The binder covers a mostly helical patch of a CARD domain-containing protein from Cypriniformes, where a phenylalanine and a leucine lie among acidic side chains and arginines, with a short stretch of loop alongside.

The target sequence: ATVSLFTGAEFVEKHRTELISRVSLVEPIADDMKPLIGEEKYQMILNSGTRQAQMRALLDFLTTSKLKENLYQSLVKHERFLVEDLEDSE

The starting binder, a nanobody: EVQLVESGGGLVQPGGSLRLSCAASGFKKHMGTMSWVRQAPGKGLEWVAVIGSSGRLTDYVDSVKGRFTISRDNAKKSLYLQMNSLRAEDTAVYYCARLKFYDSGYSPDSIDVRGQGTLVTVSS

Here is the predicted structure of the unmutated complex.
């Protein structure tokens, strides 16, 4: 079998703009990421004014490919139709 | 510009079946995630079913599960709703729609584009 054409980290990097504008369930995703980014960053995300600002803050905290891969898994869980739509547009 | 045109509505007795169609035009590549929503007389819009861009993912409001089937044909840019075992409470204008947000409970407030609708009347 072939290796995957696209890693979750690459998905997150490629689709940053669409994720900021189109993710609606930011709080459940932030909840999934809280153990990895810590309470202070979690609160900074929740205290951002709009869901776009919240998603932008979350993405800005993801400094490693491993963190981005974890975000991808949370997106697959909470935003499966959006993930499919963006992967199909590749 | 994007246009959605529904057809296939009509008068049917309880227990009957109808198949709704939606023809899409003006999409440059993918239609994306699509939905059927309905509006019963005197009521607000209610989402009915949603289908992902490839057709692999579907979801339904509980009241229609097992009776309705959403499908799509991306080559024909068409969306369908097979409605079986129809009940009086299914009477509504049915719209095909593209959603702006996918996971907010598939709320009609998330509708990006919709058609003019097709009337389904279920009556004895």
């Amino acid at each position: 079998a072939t290796v995957s054409l696209f890693t979750g980290a690459e998905f997150v990097e490629k689709h940053r703009t669409e994720l900021i504008s189109r993710v609606s369930l930011v709080e459940p995703i932030a909840d999934d990421m809280k153990p990895l980014i810590g309470e202070e960053k979690y609160q900074m995300i929740l205290n951002s004014g709009t869901r776009q600002a919240q998603m932008r803050a979350l993405l800005d905290f993801l400094t490693t490919s491993k963190l981005k891969e974890n975000l991808y898994q949370s997106l697959v869980k909470h935003e499966r139709f959006l993930v499919e739509d963006l992967e199909d547009s590749e | 510009e994007v246009q959605l045109v529904e057809s296939g509505g009509g008068l049917v007795q309880p227990g009957g079946s109808l198949r709704l169609s939606c023809a899409a035009s003006g999409f440059k590549k993918h239609m994306g995630t699509m939905s059927w929503v309905r509006q019963a007389p005197g009521k607000g819009l209610e989402w009915v079913a949603v289908i992902g861009s490839s057709g692999r993912l579907t979801d339904y409001v509980d009241s229609v599960k097992g009776r309705f089937t959403i499908s799509r044909d991306n080559a024909k840019k068409s969306l369908y709703l097979q409605m079986n075992s129809l009940r009086a409470e299914d009477t509504a204008v049915y719209y095909c729609a593209r959603l702006k947000f996918y996971d907010s409970g598939y709320s009609p407030d998330s509708i990006d584009v919709r058609g003019q609708g097709t009337l389904v009347t279920v009556s004895s």

Numbering runs sequentially along each chain and follows no antibody scheme. All structures and binding outcomes here are computed predictions, not measurements.

At the start, the binder's CDR1 and CDR2 face target R80, F81, E84 and D88. CDR3 also meets this helical stretch and extends to target R22, S24, L25 and R51. Each variant is built on the best design so far, called the template.

## I51L, G52S, S53R and D103L

Binder I51 and G52 graze target F81, S53 hydrogen-bonds to target E84 and D88, and D103 rests on target L25. With all four swapped, predicted binding is judged worse than the template's. No reliable pose emerges, and no single swap can be blamed.

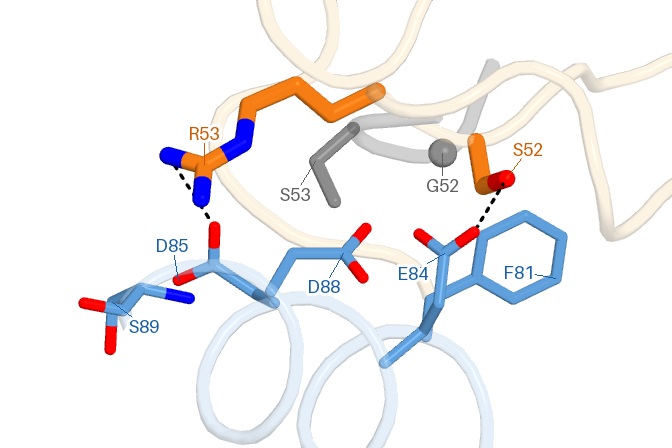
S53R and G52S near target F81, E84, D85 and D88, with old side chains gray, new ones orange and target residues blue. Only one of the repeated predictions is pictured each time, with dashes for its possible hydrogen bonds; only those that persist from model to model count as bonds in the text.

## S104P

Binder S104, in CDR3, has no lasting contact with the target. The proline variant looks like a better binder in the prediction and becomes the template. P104 makes no steady contact either, but binder H30 gains hydrogen bonds and packing with target D85, while binder D59 loses its salt bridge to target R80. Proline restricts the backbone, so it may help by shaping the loop.

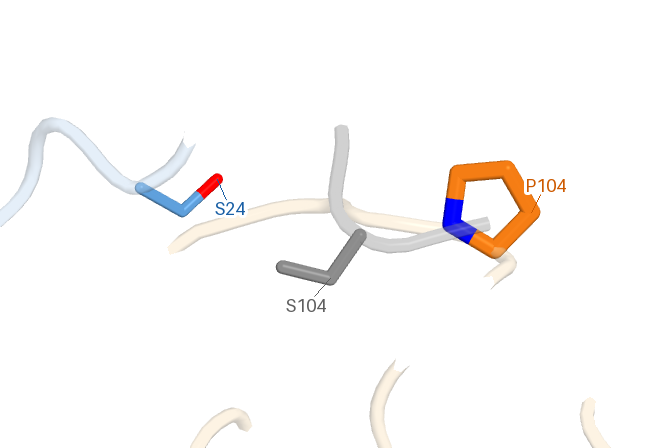
S104P near target S24.

## G52P, S53N, F101L and Y102F

Binder G52 and S53 lie by target E84, F101 lies against target S24 and R51, and Y102 against target F81. For predicted binding, these swaps are highly detrimental. The variant cannot be placed with confidence, and the damage could come from CDR2, CDR3 or both.

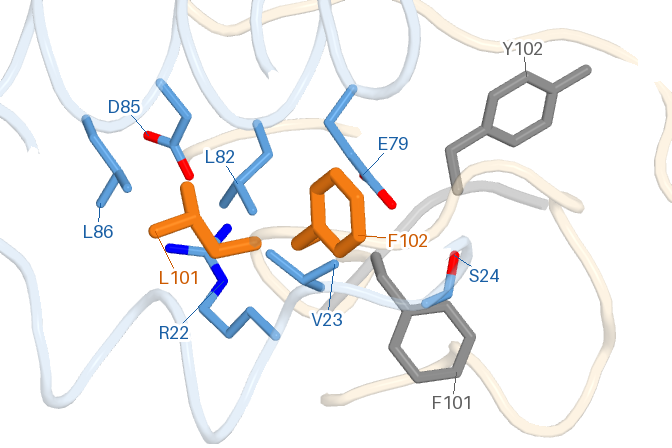
Y102F and F101L, laid onto the earlier pose, near target R22, S24, L82 and D85.

## I51N

Binder I51, in CDR2, only brushes target F81. Compared with the template, the asparagine variant's computed binding is about equivalent, and the swap is not kept. N51 touches F81 just as lightly, suggesting that the interface needs little hydrophobic surface here.

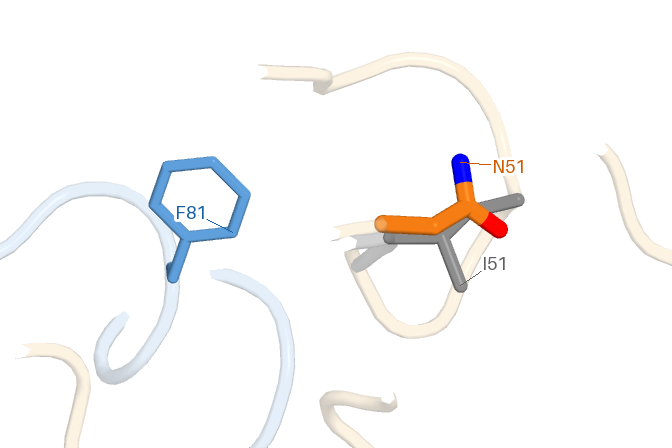
I51N beside target F81.

## F101D

Binder F101 lays its ring against target S24 and R51. With aspartate there, the model shows a far worse binder, with no dependable pose. An acid might seem a natural partner for R51, but the site probably needs the broad surface of a ring.

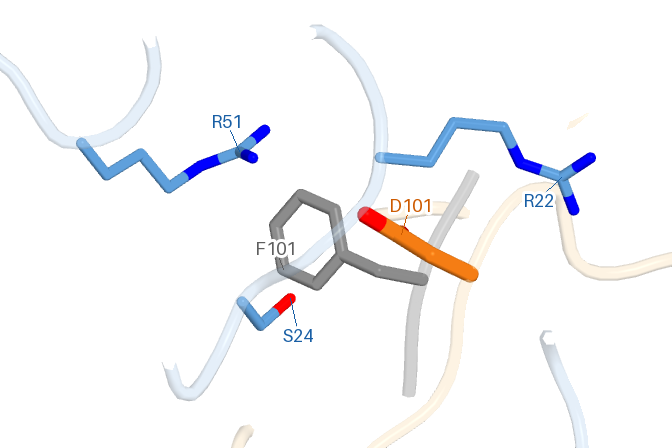
F101D with target R22, S24 and R51.

## V50F

Binder V50, in CDR2, sits against target F81. Swapping it for phenylalanine is predicted to be very detrimental to binding. No convincing pose remains, perhaps because valine already fills the available space.

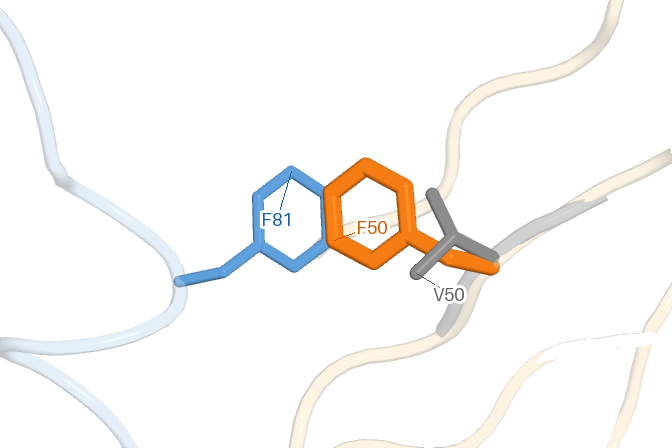
V50F, laid onto the earlier pose, beside target F81.

## L57W

Binder L57, in CDR2, spans target R80, F81 and E84. Set against the template, the tryptophan variant's modelled binding is far worse. Its placement is uncertain, but a large, rigid ring plausibly fits poorly where leucine nestles against three neighbours.

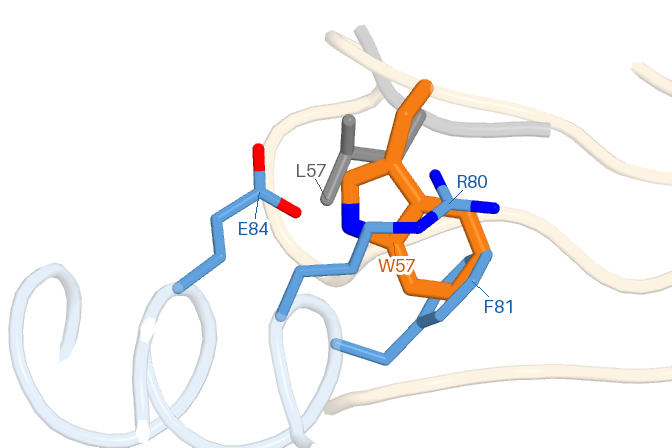
L57W, laid onto the earlier pose, with target R80, F81 and E84.

## T33A, S53G, T58I and D59N

Binder T33 contacts target F81, which T58 and D59 merely skim, and binder S53 bonds to target E84 and D88. This variant looks like a far worse binder in the prediction. There is no trustworthy pose; trimming positions 33 and 53 may cost packing and a hydrogen bond, but the four effects cannot be separated.

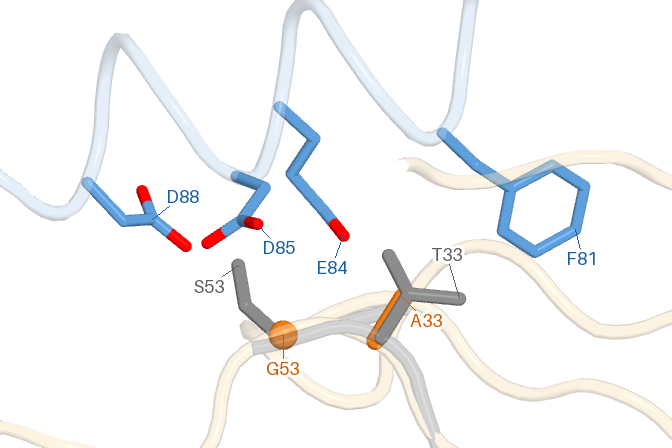
S53G and T33A, laid onto the earlier pose, near target F81, E84, D85 and D88.

## S53K

Binder S53 hydrogen-bonds to target D88 and, through its backbone, to target E84. As far as predicted binding goes, lysine here is neutral, so serine stays. K53 keeps the backbone bond, leans on target E84 and D85 and bonds to their backbone. However, the D88 bond disappears, as does binder H30's hold on D85, so gains and losses may cancel.

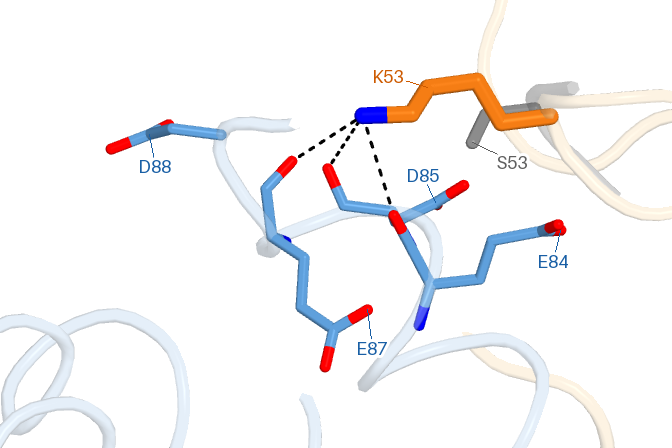
S53K among target E84, D85, E87 and D88.

## G52S

Binder G52 makes only glancing contact with target F81 and E84. With serine as the sole swap, computed binding is judged worse. S52 presses on F81 and hydrogen-bonds to E84, but binder L57 loses its contact with E84. Even a small side chain may disturb the close fit that glycine allows.

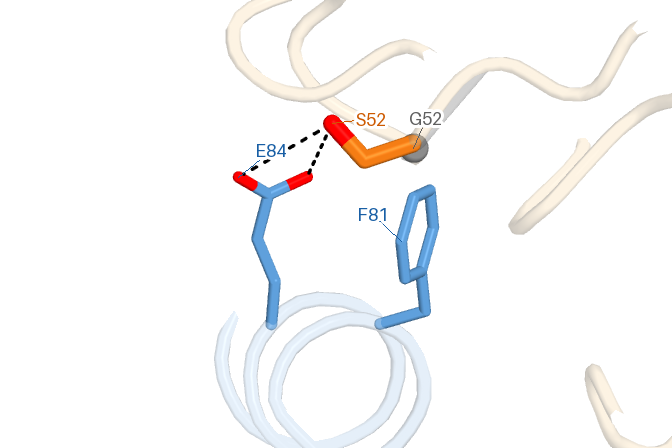
G52S beside target F81 and E84.

## H30Y, T33L, I51W and Y102K

Binder H30, in CDR1, engages target D85, D88 and S89, while binder T33, Y102 and, faintly, I51 meet target F81. The variant is expected to be a far worse binder. It has no reliable pose. Changing three neighbours of F81 together may disrupt its seat, though no swap is isolated.

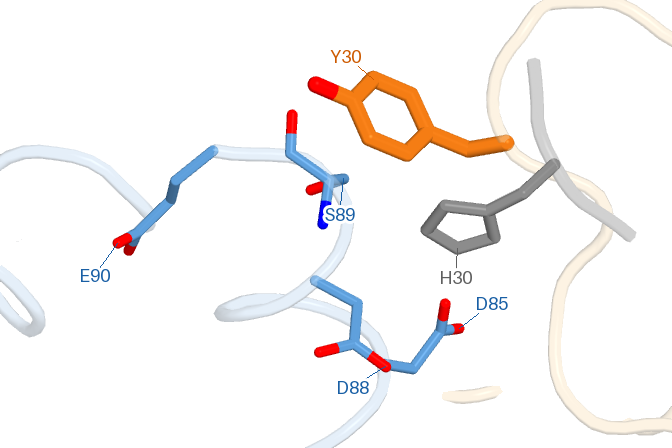
H30Y, laid onto the earlier pose, near target D85, D88 and S89.

## T33I

Binder T33, in CDR1, rests against target F81. For predicted binding, isoleucine is strongly beneficial, and it enters the template. I33 holds F81 and also reaches target D85, although binder H30 gives up some contact with D85 and D88. Isoleucine keeps threonine's branching near the backbone and replaces its hydroxyl with hydrocarbon, which likely suits the aromatic ring.

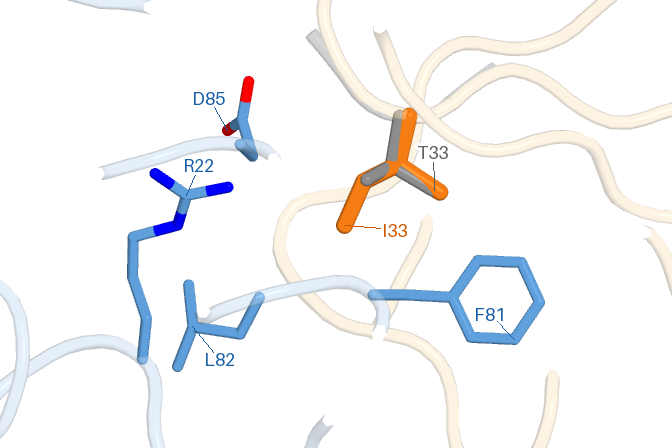
T33I with target R22, F81, L82 and D85.

## K28T

Binder K28, in CDR1, makes no consistent target contact. Weighed against the template, the threonine variant's modelled binding is equivalent, and lysine stays. T28 likewise stays off the target, which probably explains the tolerance, although binder F101 picks up contact with target R51.

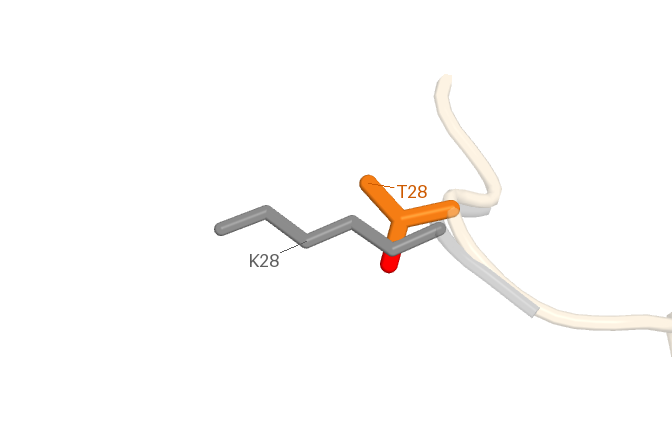
K28T, with no target residue close enough to draw.

## L57D

Binder L57 still lies across target R80, F81 and E84. The aspartate variant looks like a worse binder in the model. D57 keeps its packing only with F81 and brings a negative charge close to E84. Repulsion and lost packing are the likely costs.

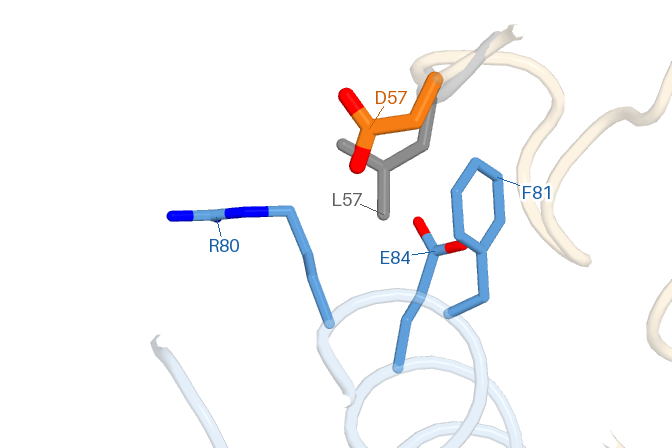
L57D with target R80, F81 and E84.

## I51Y

Binder I51 remains at the fringe of target F81. Tyrosine here is predicted to be detrimental to binding. Y51 hardly touches F81 either. Binder S54 and F101 gain packing with target E84 and R51 respectively, while binder H30 loses its contacts with target D85 and S89. Since asparagine is tolerated, added bulk may be shifting the loops.

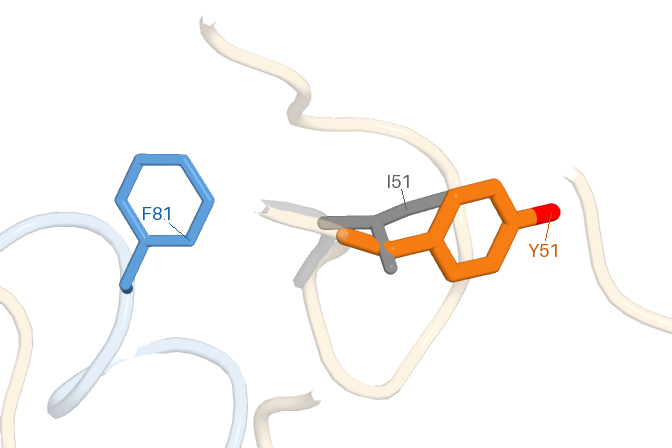
I51Y beside target F81.

## H30K, F101Y, Y106G and S110G

Binder H30 bonds to target D85 and touches S89, binder F101 lies on target R22 and S24, and binder Y106 and S110 lack steady contacts. Predicted binding is judged better, and all four swaps join the template.

Binder K30 forms a salt bridge with target D85 and bonds to its backbone. Binder Y101 covers target R22, S24 and R51, while binder K100 gains packing with target S21 and R22, and binder D59 with target F81. Charge pairing and a retained ring are plausible contributors, but the glycines may also reshape CDR3, so the credit belongs to the set.

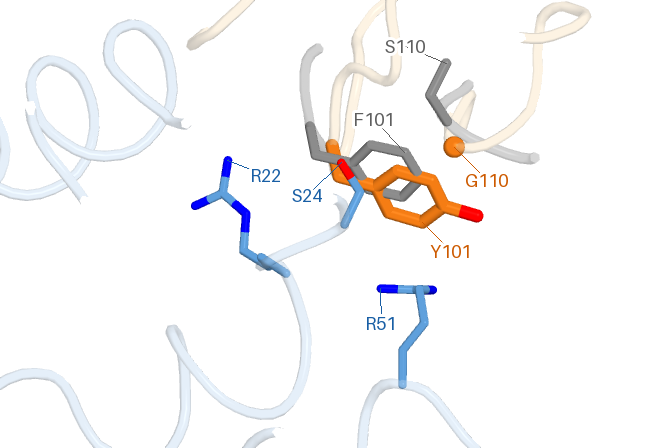
F101Y and S110G, with target R22, S24 and R51.

## I33L

Binder I33 contacts target F81 and D85. Its isomer leucine gives what looks like a worse binder in the prediction. L33 keeps F81 but loses D85, and a new salt bridge from binder K30 to target D88 apparently fails to compensate. Shape seems to matter here as well as hydrophobicity.

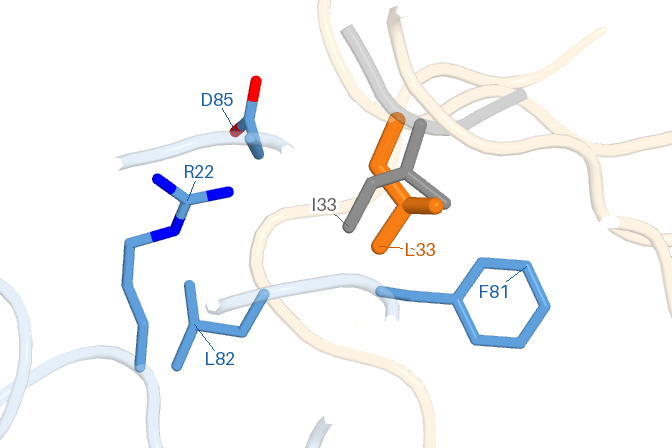
I33L with target R22, F81, L82 and D85.

## V50F on the current template

Binder V50 still rests on target F81, now alongside binder I33. For computed binding, phenylalanine is severely detrimental. F50 does contact F81, but binder K30 trades its bonds to target D85 for one to the backbone of D88. Binder S53 gains a bond to D85, and binder S54 loses its backbone bond to target E84. Both tests of this swap are consistent with a ring too large for the space.

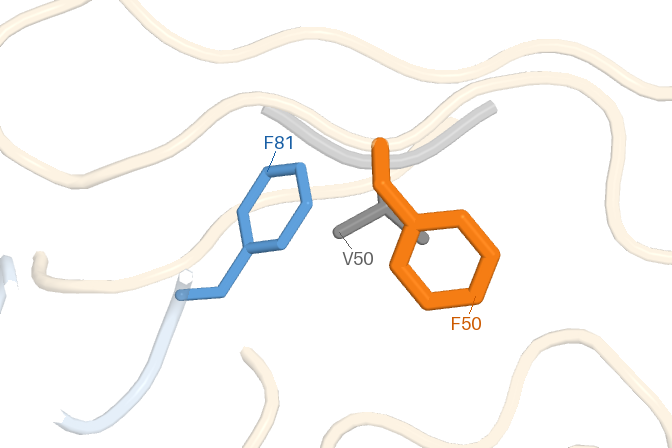
V50F beside target F81.

## What the target wants

The best design carries H30K, T33I, F101Y, S104P, Y106G and S110G. It has a confidently modelled interface and is predicted to bind far better than the start.

Its sequence: EVQLVESGGGLVQPGGSLRLSCAASGFKKKMGIMSWVRQAPGKGLEWVAVIGSSGRLTDYVDSVKGRFTISRDNAKKSLYLQMNSLRAEDTAVYYCARLKYYDPGGSPDGIDVRGQGTLVTVSS

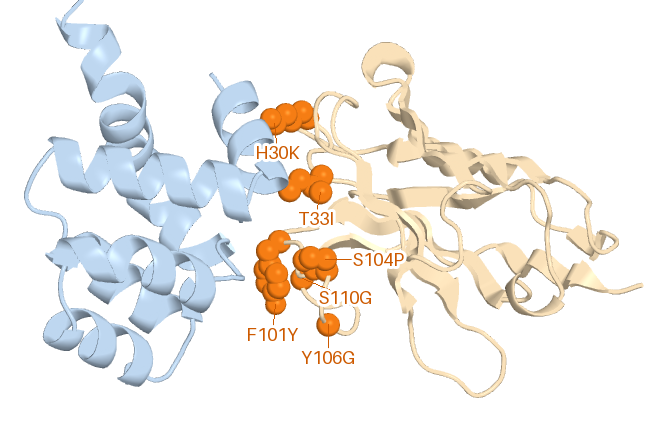
The whole final complex, with the target pale blue, the binder pale orange and side chains that differ from the start as orange spheres.

The predictions favor a closely fitted hydrophobic seat for target F81, built from binder I33, V50, L57 and Y102. Isoleucine does better at 33 than threonine or leucine, valine is large enough at 50, and leucine beats both tryptophan and aspartate at 57.

Around that seat, they favor polar partners for target E84, D85 and D88: binder serines at 53 and 54, with glycine at 52 leaving room, and probably lysine at 30. In CDR3 they favor an aromatic ring at 101, against target R22, S24 and R51, and proline at 104, although it makes no steady contact.

They disfavor extra bulk at binder positions 50, 51, 52 and 57, and acids at 57 and 101. A new contact at the swapped position is no guarantee of better predicted binding, because it can displace contacts elsewhere.